# Editing a minibinder against an Enterovirga lytic transglycosylase

The target is a lytic transglycosylase domain-containing protein from Enterovirga sp. DB1703.

Target sequence: MIRTGRDFLDERIAYHAKLNNVPAALVHRVVVRESKYNPRAVGRGGAMGLMQIKHATARGLGYDGPAAGLLDAETNLTYAVKYLAGAYRLSDGSFDRAVQHYARGYYYEAKRRNARLALRGRNNERLQKQADAAAAIEQASPPAPAAGARSLFTGAR

Starting binder: SNEEKMEKIFSFPELFTPNFIEAAKKAISMWREGKSEKEVAYAFIDDLVELADEEFDDENTEMAQLIVDILLDGAVDEFMEKLAEKVKELE

Predicted structure:
Amino acid sequence: MIRTGRDFLDERIAYHAKLNNVPAALVHRVVVRESKYNPRAVGRGGAMGLMQIKHATARGLGYDGPAAGLLDAETNLTYAVKYLAGAYRLSDGSFDRAVQHYARGYYYEAKRRNARLALRGRNNERLQKQADAAAAIEQASPPAPAAGARSLFTGAR
Amino acid sequence: SNEEKMEKIFSFPELFTPNFIEAAKKAISMWREGKSEKEVAYAFIDDLVELADEEFDDENTEMAQLIVDILLDGAVDEFMEKLAEKVKELE
């Protein structure tokens, strides 16, 4: 049987989903939403490939190649499914929440949650100073948005 | 076809902003210096992705998509010849 581009992508999606302990159906949901299975997709904001990951996001996950390398399906899946796994862990098993976190960048949401917990903890004065300092640093260097952030609920591209 | 994509790209004047022309000149210089097709393509795609992050609207992003498709299909020399002609015309 000669494998088509879609059959190949289904196999690699299943592999990377298993590797990262995420449901393959979740990976497919993101791939459909972000690129409609086009590994060469270029999106607004510089999002790239099957899962519309940004170069800075992939670098934060260990990618050391050029941005154009993320237009290779295997490379894209390697880093973008790893990123999705983080979003999925924050989502309490909800696909809708995982897709939202993936699209918006779960780093910002996790930082906000930690800041709120720190402000409600004991030694509030000391924790407030630490949280304020961390927030100031984060606002100066916000994380890159996740690939496909532009497709969240608005349908805008 | 790549010919149809090139016609659309080179008939779309809003693509040829100063920053796009600067990226194009860099890629043309690399191509004329004899860099490999892969090196030229990747360098230009990297610059196009940066433009898509910083300035491109939906229509320019669509044009960038057509360029990426041409370069990754291996039609680098044909594209670079037309790009160099267009950039010279605009000077």

All structures here are computer models, and the effects on binding are predicted from them rather than measured.

## The middle of the interface

The first step is I45T+D69S. The binder's I45 rests against the target's A68, while D69 only grazes the target's R40. The variant ranks far lower than the starting design, which remains the template for further edits. It cannot be placed reliably on the target, so there are no new contacts to read. A smaller, more polar threonine may cover A68 poorly, though the serine could also be responsible.

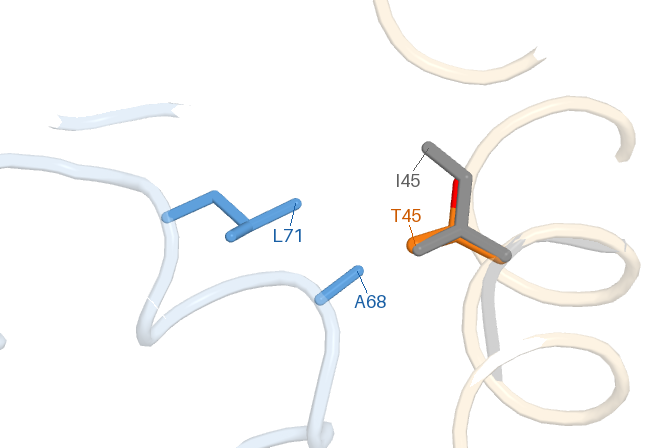
I45T overlaid on the earlier pose near target A68 and L71, with the old side chain gray, the new one orange and target residues blue. Here and below, any dashes link polar atoms that lie close in one sampled model; the discussion ignores those that don't recur across predictions.

Next comes A52L+D69N. A52, in the binder's third helix, makes a backbone-to-backbone hydrogen bond with the target's G45, and D69 again sits at the fringe of R40. This design ranks higher and becomes the template.

L52 keeps the backbone bond and reaches the target's V42, while N69 still only skims R40. Nearby, the binder's F56 gains a backbone hydrogen bond to target R44, and its V49 shifts from target G46 to A67. Leucine meeting valine buries nonpolar surface, a plausible source of the gain, but the two edits are not separated.

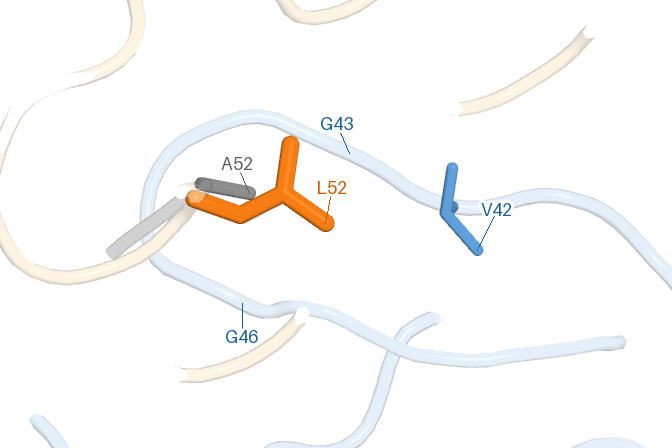
A52L beside target V42, G43 and G46.

In D46V+D57E, the binder's D46 starts out hydrogen-bonded to the backbone of target A67 and A68, and its loop residue D57 lightly brushes target R44. The pair ranks far lower than the template. E57 forms a salt bridge with R44, but V46 is left in faint contact with P66, A67 and A68. Valine's side chain cannot accept hydrogen bonds, and the new bridge apparently does not make up for that.

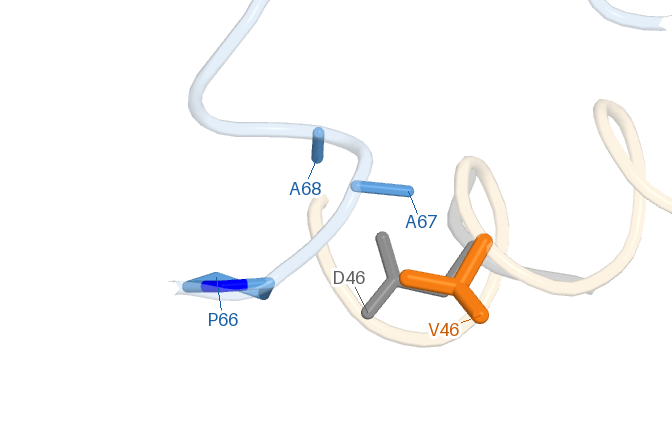
D46V near target P66, A67 and A68.

## Around the target's R40 and R44

T61S+L72V shortens two side chains in the binder's fourth helix. T61 lies against target G43, and L72 leans on target R40 while hydrogen-bonding to it through its backbone. The result ranks far lower. S61 leaves G43 and just grazes R44, and V72 still touches R40 but loses the hydrogen bond. The smaller residues probably fit this stretch less snugly.

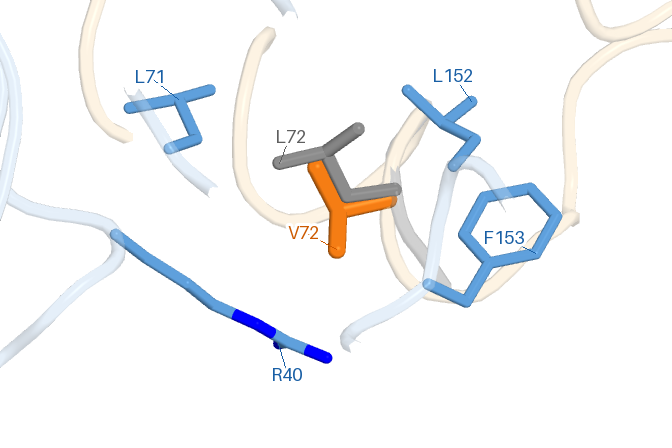
L72V with target R40, L71, L152 and F153, the old binder overlaid on the new pose.

The next step, V49L+L72K, changes the binder's V49, which sits against target M48 and A67, along with L72, the neighbor of R40. It also ranks far lower, and the model finds no dependable binding arrangement. Leucine may crowd the space at 49, or lysine may be repelled by the positively charged R40.

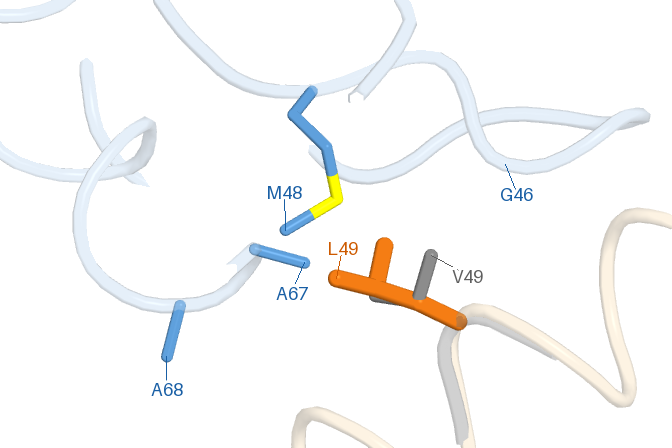
V49L overlaid on the earlier pose among target G46, M48, A67 and A68.

With F56I+D73E, both binder positions face target arginines: F56 bonds to R44 through its backbone, and D73 forms a salt bridge with R40. This variant ranks far below the template. I56 keeps its backbone bond, but E73 loses the bridge, and the binder's V49, L52 and D53 each give up a contact. Glutamate has aspartate's charge, so its extra length may be the problem, although the loop edit could also unsettle the third helix.

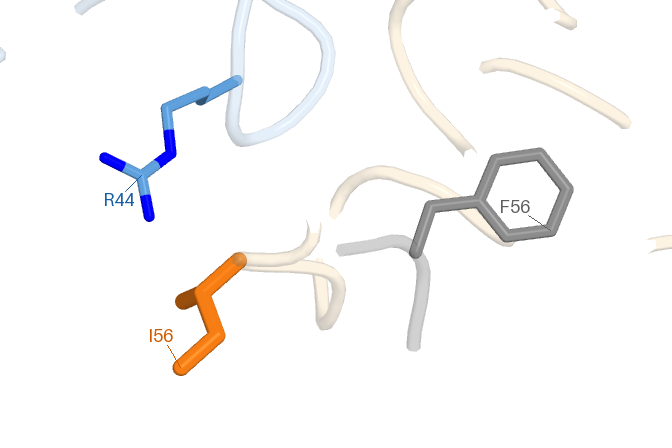
F56I beside target R44, the old binder overlaid on the new pose.

D58N+T61W replaces the binder's D58, which is salt-bridged to target R44, and T61, which covers target G43. The design ranks far lower. W61 spreads across V42, G43 and R44 and hydrogen-bonds to the V42 backbone, but neutral N58 makes no lasting contact. The backbone bonds from the binder's L52 and F56 disappear too, suggesting that the broader contact disturbs a closer fit.

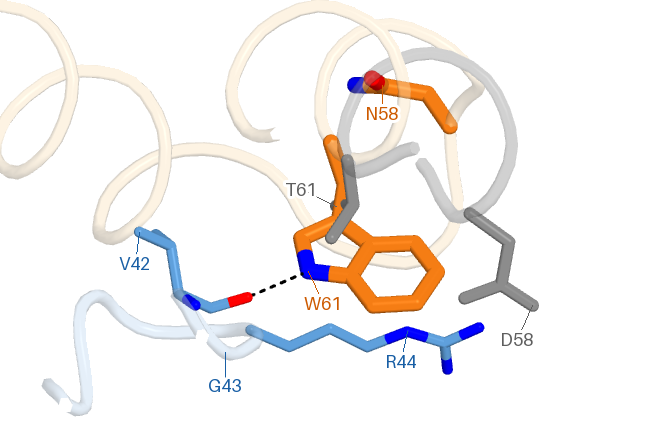
T61W and D58N near target V42, G43 and R44.

## The target's V42 to G46 and the binder's periphery

L52I+F79L pairs the binder's L52, which touches target V42 and bonds to G45, with F79, which has no regular contact with the target. It ranks far lower as well. I52 touches V42 and R44 but loses the G45 bond, and L79 stays off the interface. Branching next to the backbone may suit position 52 poorly, or losing the phenylalanine may disturb the binder's own fold.

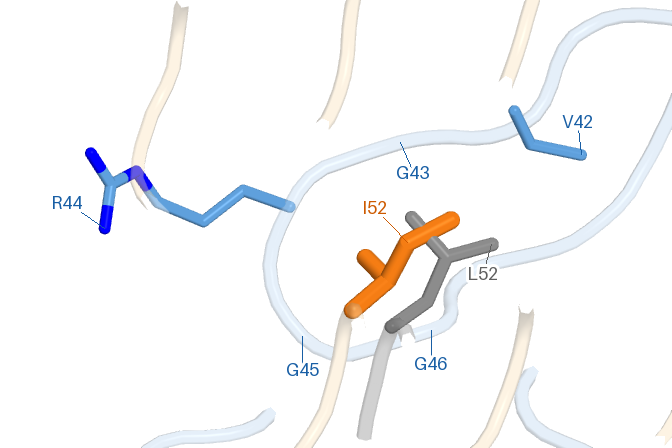
L52I beside target V42 through G46.

L52Y+L72S alters the binder leucines that meet target V42 and R40, respectively. The variant ranks far lower and has no trustworthy pose. Tyrosine may be too bulky at 52, and serine gives up the nonpolar surface that lay along R40.

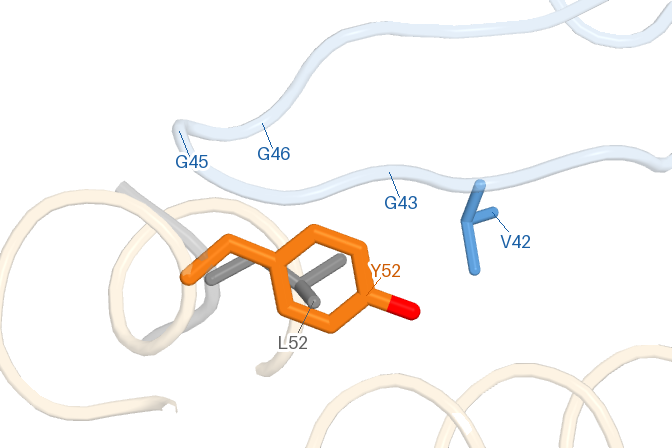
L52Y overlaid on the earlier pose near target V42, G43, G45 and G46.

Tryptophan returns in D57N+T61W, where the binder's D57 grazes target R44 and T61 rests on G43. Once more the design ranks far lower. N57 drifts out of contact, while W61 again covers V42 through R44, and the binder's F56 again loses its backbone bond. Since D58 is intact this time, suspicion falls on the large ring, though both tryptophan variants also remove a negative charge near R44.

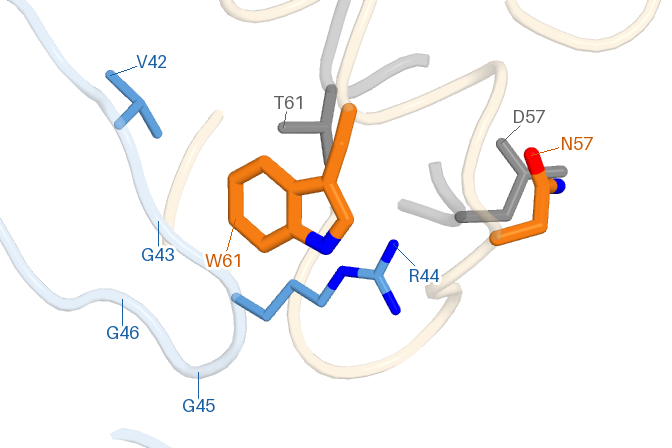
T61W and D57N near target V42 through G46.

N60Q+K82A changes two binder residues that make no persistent contact with the target. This one ranks higher, and the template now carries both edits along with A52L+D69N. Neither Q60 nor A82 engages the target, so contacts do not explain the gain. Glutamine and alanine generally suit helices, which might help the binder hold its shape.

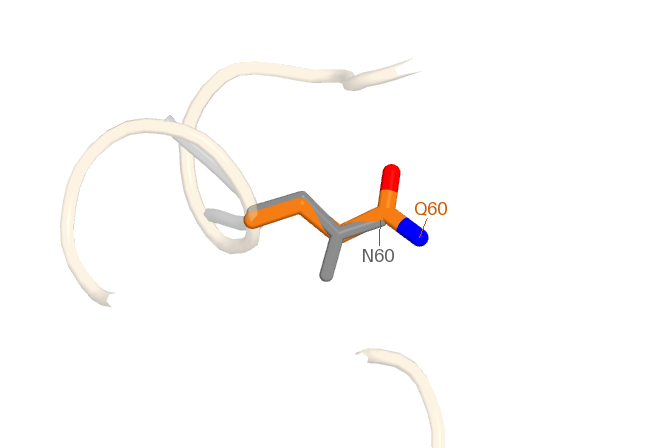
N60Q, with no target residue close enough to be drawn.

L52V+F56M starts from this new template, where L52 still meets target V42 and G45 but F56 only brushes R44. It ranks lower. The binder's V52 keeps the contact with V42 but loses the G45 bond, and M56 is out of touch with the target. The binder's V49, T61 and Q65 also lose contacts. The echo of L52I suggests that branching close to the backbone fits poorly here.

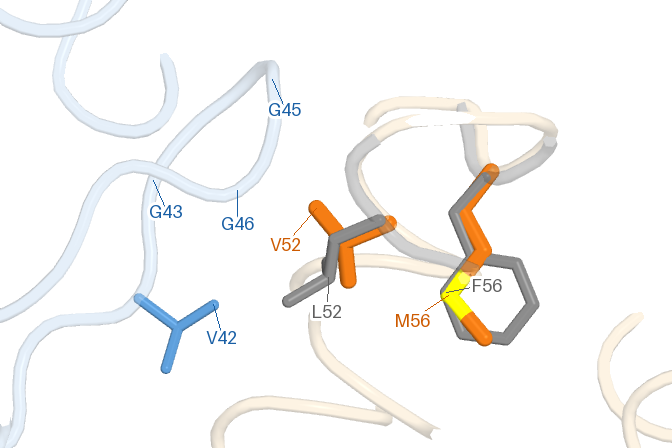
L52V and F56M near target V42, G43, G45 and G46, the old binder overlaid on the new pose.

F56Y+V68M enlarges two lightly engaged binder residues: F56 near target R44, and V68 near target R40, V42 and L71. The pair ranks far lower, with no reliable placement on the target. A light contact may not mean spare room, but the cause is unresolved.

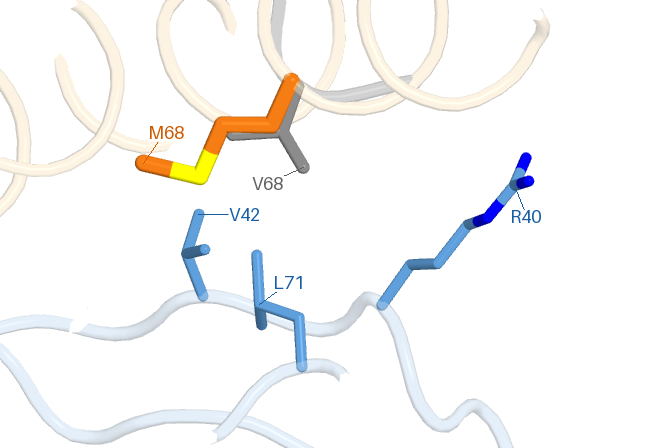
V68M overlaid on the earlier pose near target R40, V42 and L71.

In F12K+L52F, the binder's F12 is a loop residue away from the interface, and L52 holds its contacts with target V42 and G45. This design ranks far below the template. F52 preserves both contacts and K12 adds none, so the contacts offer no explanation. The ring may fit less well than leucine, or a charge at 12 may disrupt the binder's internal packing.

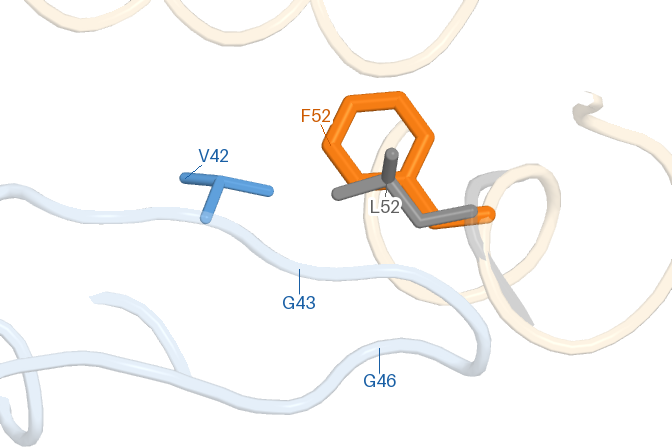
L52F beside target V42, G43 and G46.

## The target's A67, A68 and R44

D46I+D58Y replaces two binder aspartates: D46, bonded to the backbone of target A67 and A68, and D58, paired with target R44. The variant ranks far lower. I46 only skims M48, A67 and A68, and Y58 makes no stable contact. The binder's L52 trades its G45 bond for one to R44, and its I45 leaves A68. Losing polar anchors at both sites probably lets the binder slip.

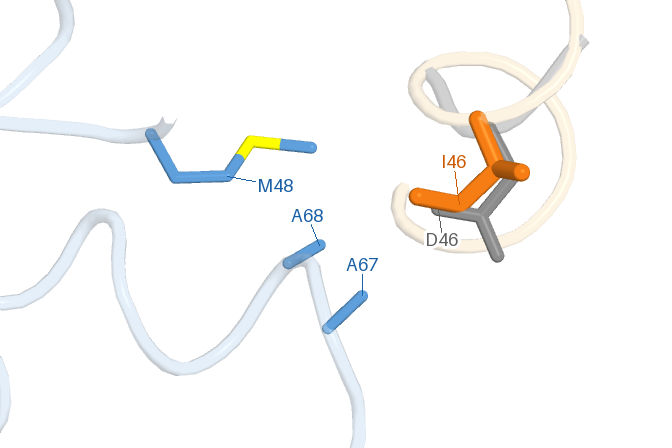
D46I near target M48, A67 and A68, the old binder overlaid on the new pose.

## What this target wants

The best design carries A52L+N60Q+D69N+K82A. It ranks far higher than the start, and its predicted interface is confident.

Final binder: SNEEKMEKIFSFPELFTPNFIEAAKKAISMWREGKSEKEVAYAFIDDLVELLDEEFDDEQTEMAQLIVNILLDGAVDEFMEALAEKVKELE

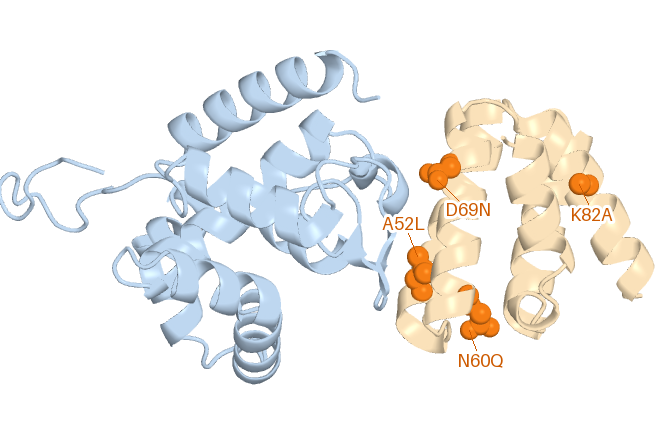
The final complex, with the target pale blue, the binder pale orange and side chains that differ from the start as orange spheres.

The predictions favor a binder that combines well-placed acidic groups with closely fitted nonpolar side chains, although every edit came in a pair, so individual preferences are inferred. Aspartate suits binder position 46, where it bonds to the backbone of target A67 and A68, and positions 58 and 73, opposite R44 and R40. The binder's Q65 adds hydrogen bonds to the R40 and V42 backbone.

For packing, the models favor the binder's Y42, I45 and V49 over the target's P66, A67, A68, L71 and M48. They prefer leucine at 52, touching V42 while keeping the backbone bond to G45, a compact threonine at 61 over G43, and leucine at 72 along R40 and L71.

The predictions argue against nonpolar residues at 46, neutral ones at 58 and a longer acid at 73. They also disfavor valine, isoleucine or aromatic rings at 52, tryptophan at 61, and shorter or positively charged side chains at 72.